User: A tryptophan on one strand of my target marks a site that also holds a phenylalanine-bearing loop and several arginines. The target is an HTH gntR-type domain-containing protein from a Deltaproteobacteria bacterium, and the binder is an antibody Fv.

Target: MERISLSEWVYFRLKKAIEGGAIKPGTRLMEVHLARKLGVSRTPVREALLRLVSEGCVKWVPFRGFYVRGEKDGGPLGPQGPARRSP

Starting Fv: VH: EVQLQESGPSLVKPSQTLSLTCSVTGDSITNDAWSWIRKFPGNKLEYMGYIDDEGSTYYHPSLKSRISITRDTSKNQHYLQLSSVTTEDTATYYCANTDGDYWGEGTLVTVSA VL: DIVLTQSPATLSVTPGDSVSLSCRASQSAGGFLHWYQQKSHESPRLLIKYAKISASGIPSRFSGSGSGTDFTLSINSVETEDFGMYFCQQLNKPPATFGGGTKLEIK

Here is the predicted structure of the unmutated complex.
């Protein structure tokens, strides 16, 4: 049985909350607040958030913070991010 | 395959406004934040600023009085304007997404009388 | 401003060598440090984002480490296509800044 890292644990909790709608699109995700809520240091929270950014679930705006990405604008048939097109 | 291409004049006179266009294909500019970066002679890089997916901007403090970054979502383009240029503004100008995954080819702009 | 000091300025190596490039920040960059490669007449290429995360399509011989003020780009078994300039960039505190670069050249 492989152990999951603290950053992986945080990642799965945040991803599930975002996908399940408990954390809504446009919500600012503050490292300090999440670290306190989850009982961890800021480092595993930042690592999890950066992984979510790389997957397109979260956006990071330099000097402003992390935000849950809204549903992608459909536009032309573009890259499939974490959100999928639905009718 | 997001692609970026800078366009604009390669020669600008001192005191004029430098205006560049970044054309983006392969994704909507509303899905990312977009940066302008310049590389001076001597390989020094300067981060000039960005425009985010909602149209809000950030500018380097030393440029704040002279720089404007704007966008036109209908054309899928973003723009750099740098006013009151001097020869010290001679550089290769790049557009990129703010995360750094996609860069334009760069365009050399020379400021000379 | 966070000043990023890269060392060495020039690093001469033989293909197959493993190397480490240093980027030191005058104050904490947190984890918001990127590494770029730039070859002559090319645009910068993102190698490592957020200090430790490989960018898409980057060979596994490139890795990043460090936090706070001390960051390292490691290249395990340098290949001939790896020669060129390497820059670090911080985006933790405004203004965003780049290091002065390290030139990796063939010995």

How do they meet?

Model: All structures and binding outcomes here come from computation, not experiment. Numbering runs sequentially along each chain; binder residues carry VH or VL, and the rest are the target's. That tryptophan, Trp60, lies against VL Phe32 and VL Leu91. VL also reaches the helix bearing Arg46 and Leu50, while both chains meet the loop at Pro62 and Phe63.

User: In the first round, does VL tyrosine 50 to valine give the target a stronger partner?

Model: No, a weaker one is predicted. The tyrosine rests against target Leu50, and with valine the complex cannot be placed reliably. The shorter side chain probably cannot reach the helix.

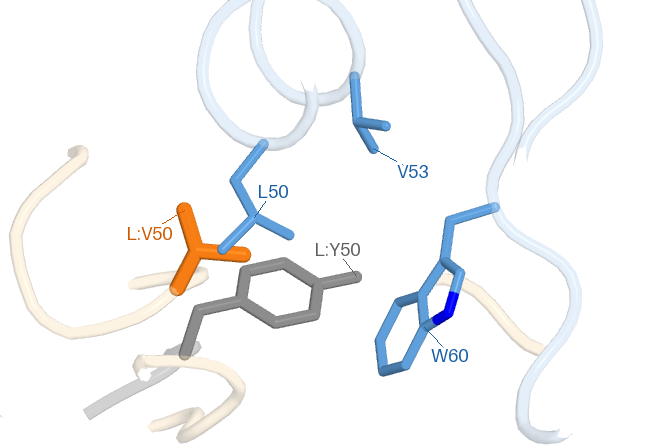
VL tyrosine 50 to valine beside target Leu50, Val53 and Trp60, with the old side chain gray, the new one orange and target residues blue. Only one of the repeated predictions is pictured each time, with dashes for its possible hydrogen bonds; only those that persist from model to model count as bonds in the text.

User: What affinity change is expected from VH threonine 30 to lysine with VL alanine 96 to phenylalanine?

Model: A large predicted decrease. The threonine only grazes Asp73, and the alanine Phe63. The variant has no dependable pose, so contacts cannot say which replacement is responsible.

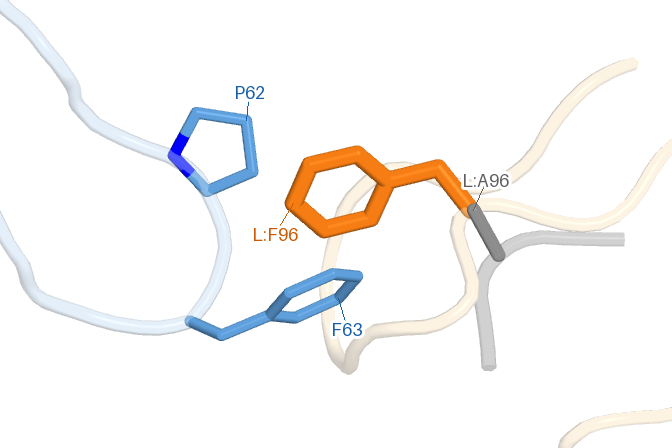
VL alanine 96 to phenylalanine, overlaid on the earlier pose, near target Pro62 and Phe63.

User: Does VH asparagine 31 to phenylalanine, with VL alanine 96 to phenylalanine, disrupt association?

Model: Yes, severely, in the prediction. VH Asn31 has a backbone hydrogen bond to Arg69, but the variant's placement is uncertain. Both pairs share VL Phe96, which suggests crowding near Phe63, though that replacement is never tested alone.

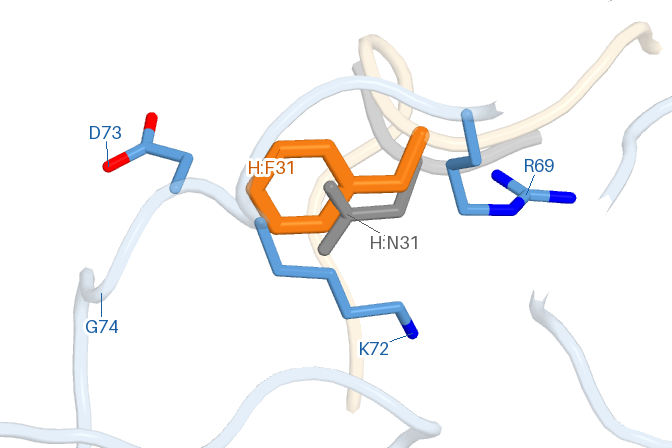
VH asparagine 31 to phenylalanine, overlaid on the earlier pose, near target Arg69 and Asp73.

User: Does VH serine 56 to glutamate make a stronger partner?

Model: No, an equivalent one is predicted. Glutamate could pair with an arginine, but like the serine it only brushes Arg64.

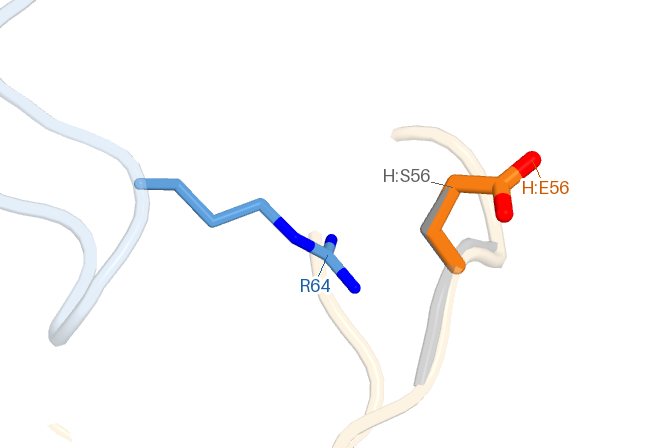
VH serine 56 to glutamate near target Arg64, with the old binder overlaid on the new pose.

User: What change is expected from VH serine 56 to asparagine?

Model: None to speak of in predicted affinity. Asparagine also just skims Arg64, so this side chain seems to contribute little, charged or neutral.

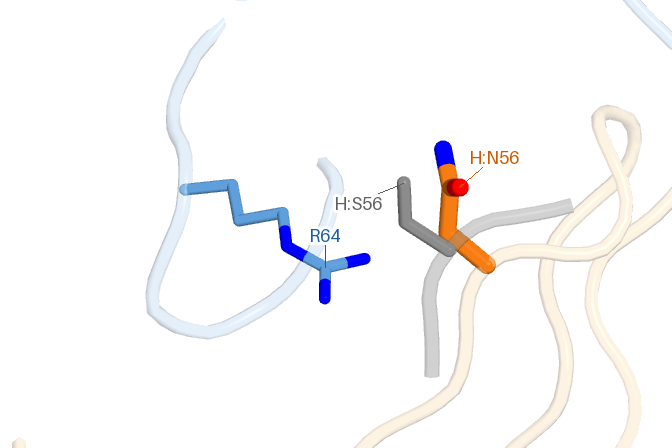
VH serine 56 to asparagine near target Arg64.

User: Does VL isoleucine 53 to phenylalanine disrupt association?

Model: No, it is predicted to promote association. In CDR-L2, isoleucine hardly reaches Leu50. The pose shifts, and phenylalanine lies against Leu50, Arg51 and Ser54, its greater reach probably covering more of the helix. This becomes the best design so far.

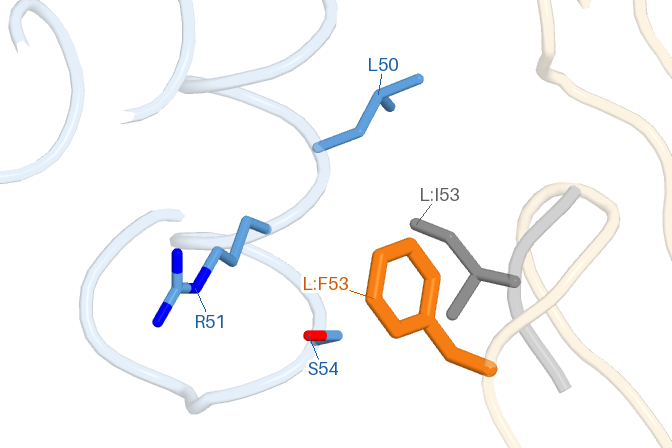
VL isoleucine 53 to phenylalanine beside target Leu50, Arg51 and Ser54.

User: Does VH threonine 57 to aspartate give a stronger partner than that?

Model: No, a comparable one is predicted. Both residues bond to Arg64 through their backbone, which plausibly leaves the side chain unimportant. Threonine stays for now.

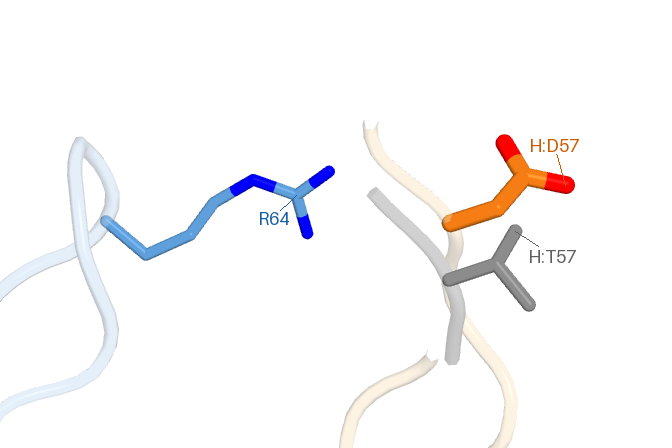
VH threonine 57 to aspartate near target Arg64.

User: How is affinity expected to change with VH tyrosine 50 to serine?

Model: A decrease is predicted. This CDR-H2 tyrosine covers Val61 and Pro62 and hydrogen-bonds to the Pro62 backbone; serine makes no lasting contact. In the shifted pose VH Glu54 gains a salt bridge to Arg64, but VH Thr57 loses its bond there and VL Ala96 leaves Phe63. The ring apparently seats the target's loop.

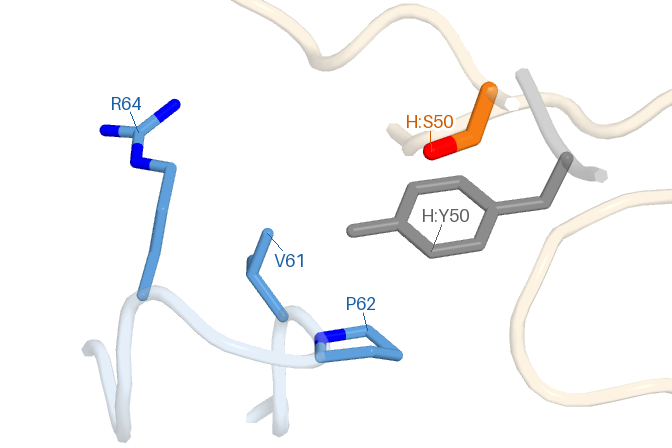
VH tyrosine 50 to serine beside target Val61, Pro62 and Arg64.

User: Does VL proline 94 to leucine disrupt association?

Model: Yes, according to the prediction. Leucine meets Phe63 as proline does, but the pose moves. VH Tyr50 gives up Val61 and Pro62, hydrogen bond included, and joins VL Leu91 against Phe63. Proline's rigid ring may hold CDR-L3 in a shape that keeps the target's loop in register.

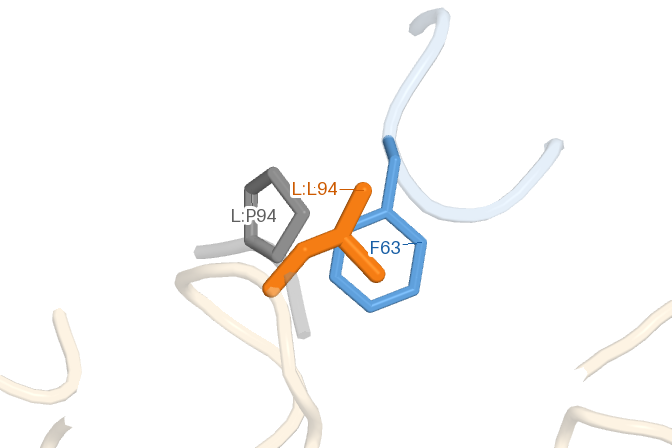
VL proline 94 to leucine beside target Phe63.

User: Is the partner stronger with VL glycine 31 to isoleucine?

Model: No, it is predicted to be weaker. Glycine scarcely meets Leu50, whereas isoleucine presses against Arg46 and Leu50. The pose shifts, and although VH Asn31 regains its bond to Arg69, VL Phe32 loses Leu50 and VL Phe53 loses Arg51 and Ser54. The added bulk seems to displace more useful neighbours.

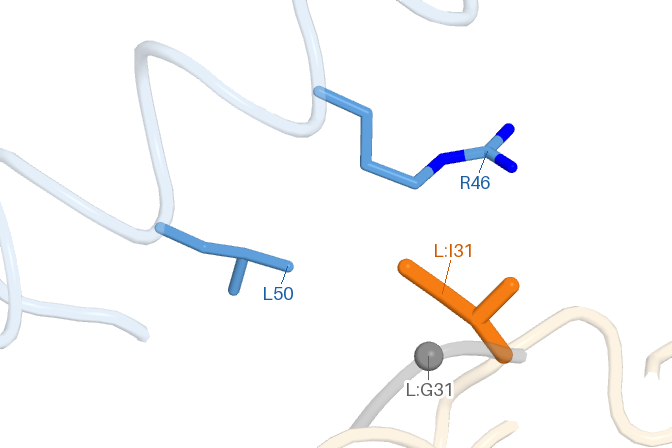
VL glycine 31 to isoleucine beside target Arg46 and Leu50.

User: What is expected for affinity with VL glycine 31 to serine plus VL proline 95 to asparagine?

Model: A predicted decrease. The original residues only graze Leu50 and Phe63, respectively, and no trustworthy pose emerges for the variant. Glycine and proline both influence loop shape, so either replacement could matter.

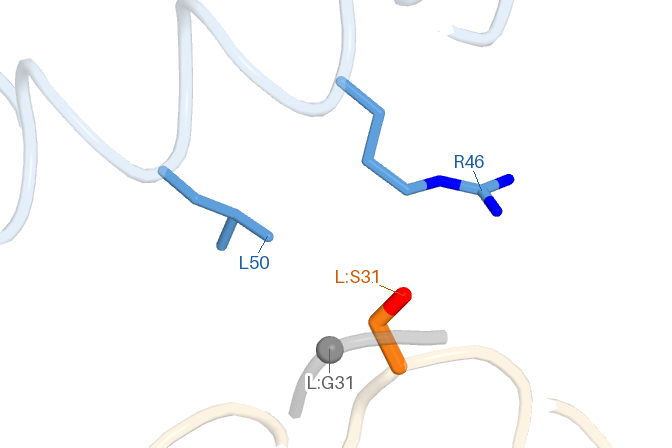
VL glycine 31 to serine near target Arg46 and Leu50.

User: Does VH aspartate 53 to phenylalanine, with VH threonine 57 to aspartate, disrupt association?

Model: No, predicted association is greatly promoted, and both carry into the best design so far. VH position 53 trades a salt bridge with Lys59 for a nonpolar patch of Val61, Tyr67 and Leu77. As the pose shifts, VH Asp32 pairs with Lys59, and the backbones of VH Asn31 and VH Ser56 bond to Arg69 and Arg64. VH Asp57 keeps the backbone bond to Arg64 and made little difference alone, so the phenylalanine is the likelier cause.

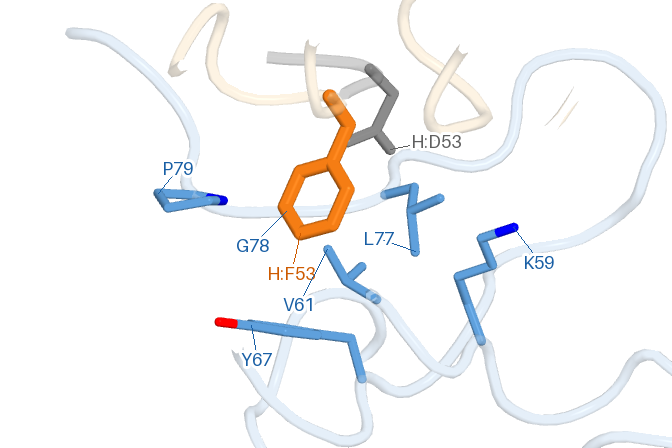
VH aspartate 53 to phenylalanine among target Lys59, Val61, Tyr67 and Leu77.

User: Does VL phenylalanine 53 to methionine make a stronger partner still?

Model: No, an equivalent one is predicted, and phenylalanine stays. The ring lies on Arg51 and Ser54, while methionine settles on Leu50, and VH Asn31 gains a hydrogen bond to Asp73. A long hydrophobic side chain seems sufficient, aromatic or not.

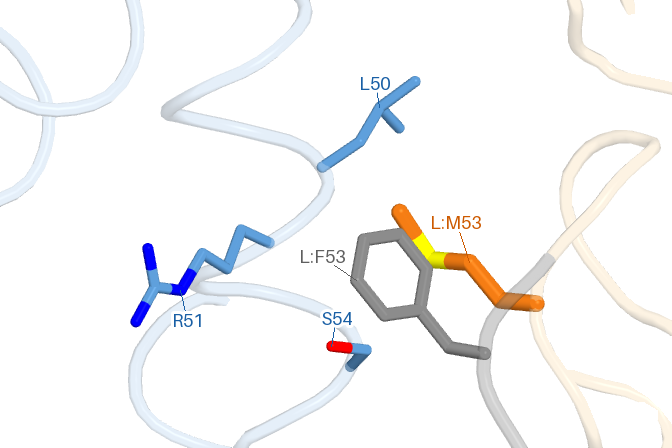
VL phenylalanine 53 to methionine beside target Leu50, Arg51 and Ser54.

User: What affinity change is expected from VH glutamate 54 to tyrosine with VL phenylalanine 32 to tyrosine?

Model: A decrease, as modelled. VH Tyr54 reaches Tyr67, where glutamate had no stable contact, and VL Tyr32 keeps the phenylalanine's partners: Arg46, Leu50, Trp60 and Phe66. Packing is added at Val61 and Trp60, though VH Ser56 loses its bond to Arg64. These contacts do not clearly explain the decline or single out either replacement.

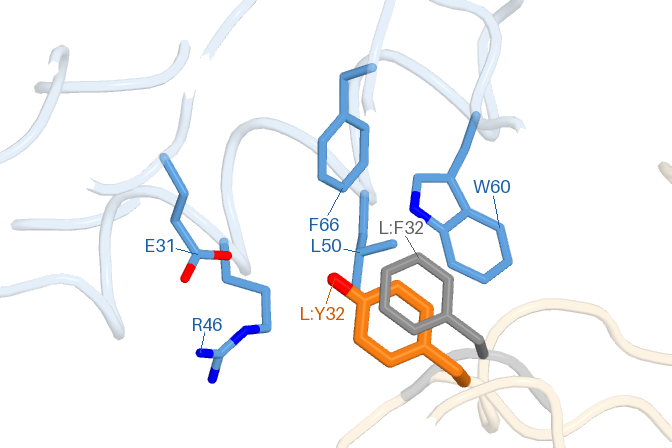
VL phenylalanine 32 to tyrosine among target Arg46, Leu50, Trp60 and Phe66.

User: Do VH aspartate 99 to asparagine and VL proline 94 to leucine together disrupt association?

Model: Yes, severe disruption is predicted. The CDR-H3 aspartate forms salt bridges with Lys59 and Arg69; neutral asparagine sits against Trp60 and Pro62 instead. Leucine retains Phe63, but the pose moves, VH Tyr50 leaves Val61, VH Asp32 loses Lys59, and VH Asn31 loses Arg69. The missing charge probably adds to the penalty leucine showed alone, though their shares are unknown.

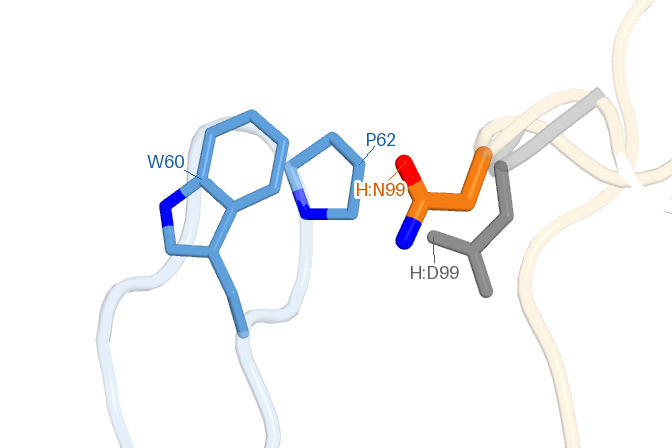
VH aspartate 99 to asparagine near target Trp60 and Pro62, with the old binder overlaid on the new pose.

User: Does VL phenylalanine 53 to isoleucine, with VL proline 94 to leucine, give a stronger partner?

Model: No, a far weaker one is predicted. Isoleucine touches Leu50 rather than Arg51 and Ser54. Leucine keeps Phe63, but VH Tyr50 again moves toward that ring, losing Val61 and its bond to Pro62. Each residue was the less favored option in an earlier round, so both probably contribute.

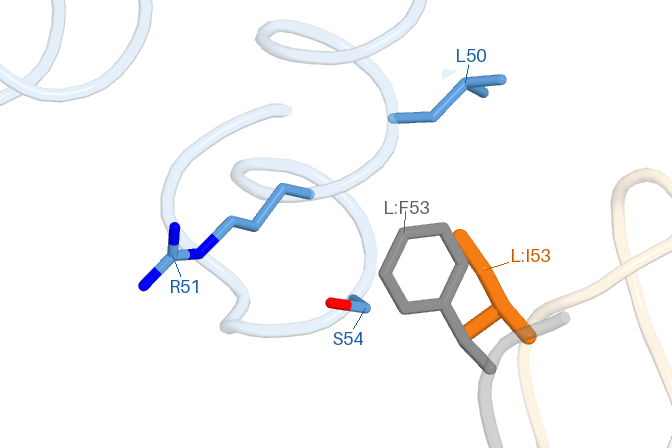
VL phenylalanine 53 to isoleucine beside target Leu50, Arg51 and Ser54.

User: What is the expected affinity change for VH tyrosine 50 to arginine with VL glycine 30 to histidine?

Model: A large predicted drop. Arginine preserves the hydrogen bond to the Pro62 backbone, but not tyrosine's packing on Val61 and Pro62 or its bond to Arg64. Histidine leans on Arg46, where glycine made a backbone hydrogen bond. VH Glu54 gains a salt bridge to Arg64, while backbone bonds to Arg64 and Arg69 disappear. As with serine at VH position 50, losing the ring may be costly, but histidine could share the blame.

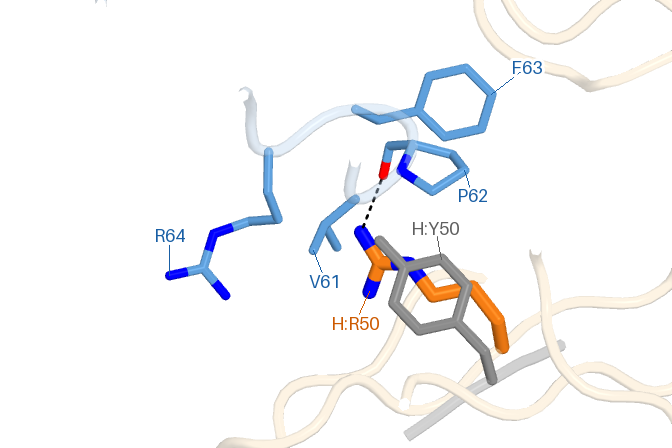
VH tyrosine 50 to arginine beside target Val61, Pro62, Phe63 and Arg64.

User: Does VH aspartate 32 to glycine disrupt association?

Model: Yes, the predicted disruption is large. This CDR-H1 aspartate pairs with both Lys59 and Arg69, while glycine holds neither. The pose shifts, VH Phe53 leaves Leu77 and meets Lys59, and the backbone bonds from VH Asn31 and VH Ser56 go. The acid appears to anchor this side of the interface.

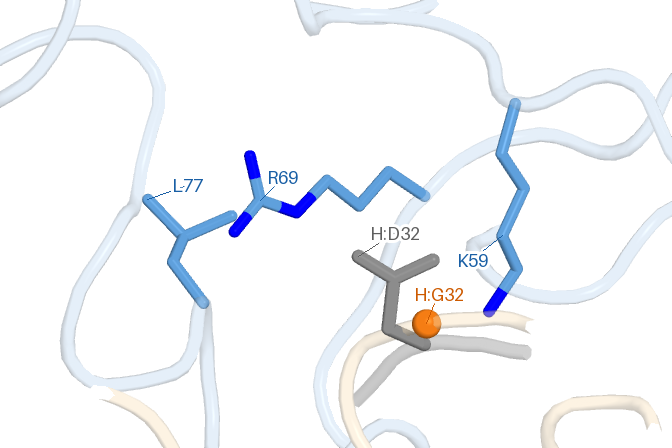
VH aspartate 32 to glycine near target Lys59, Arg69 and Leu77.

User: Which design comes out best overall?

Model: The one carrying VL isoleucine 53 to phenylalanine, VH aspartate 53 to phenylalanine and VH threonine 57 to aspartate. Its predicted binding is far better than the starting design's, with moderate confidence in the modelled interface.

Final Fv: VH: EVQLQESGPSLVKPSQTLSLTCSVTGDSITNDAWSWIRKFPGNKLEYMGYIDFEGSDYYHPSLKSRISITRDTSKNQHYLQLSSVTTEDTATYYCANTDGDYWGEGTLVTVSA VL: DIVLTQSPATLSVTPGDSVSLSCRASQSAGGFLHWYQQKSHESPRLLIKYAKFSASGIPSRFSGSGSGTDFTLSINSVETEDFGMYFCQQLNKPPATFGGGTKLEIK

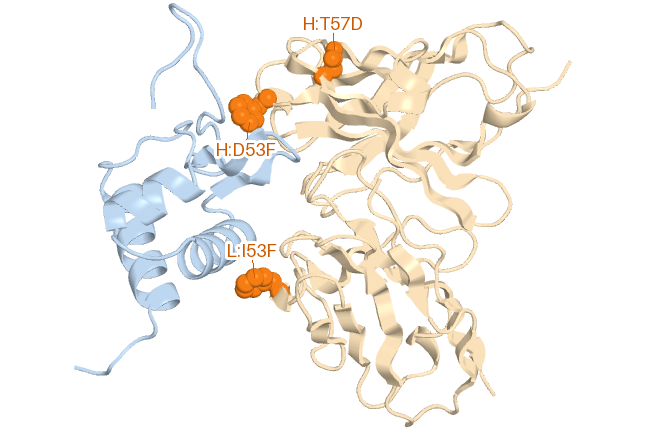
The whole final complex, with the target pale blue, the binder pale orange and side chains that differ from the start as orange spheres.

User: What does this target want from a binder?

Model: The predictions favor large hydrophobic side chains over its nonpolar surfaces: phenylalanine at VH 53 on Val61, Tyr67 and Leu77, and phenylalanine or methionine at VL 53 along the helix. They favor keeping VL Tyr50 on that helix, VH Tyr50 on Val61 and Pro62, and VL Pro94 against Phe63. VL Phe32 covers Trp60 and its neighbours, though it is never varied alone.

For charge, they favor acids facing Lys59 and Arg69: VH Asp32 and, less certainly, VH Asp99. At Arg64, VH Asp52 supplies a salt bridge, while VH 56 and VH 57 bond through their backbones and tolerate the polar replacements tried.

They disfavor shrinking either tyrosine 50, removing the acid at VH 32, leucine at VL 94, and added bulk at VL 31 or, tentatively, VL 96. In these models, a new contact can be a poor trade when it pulls established ones apart.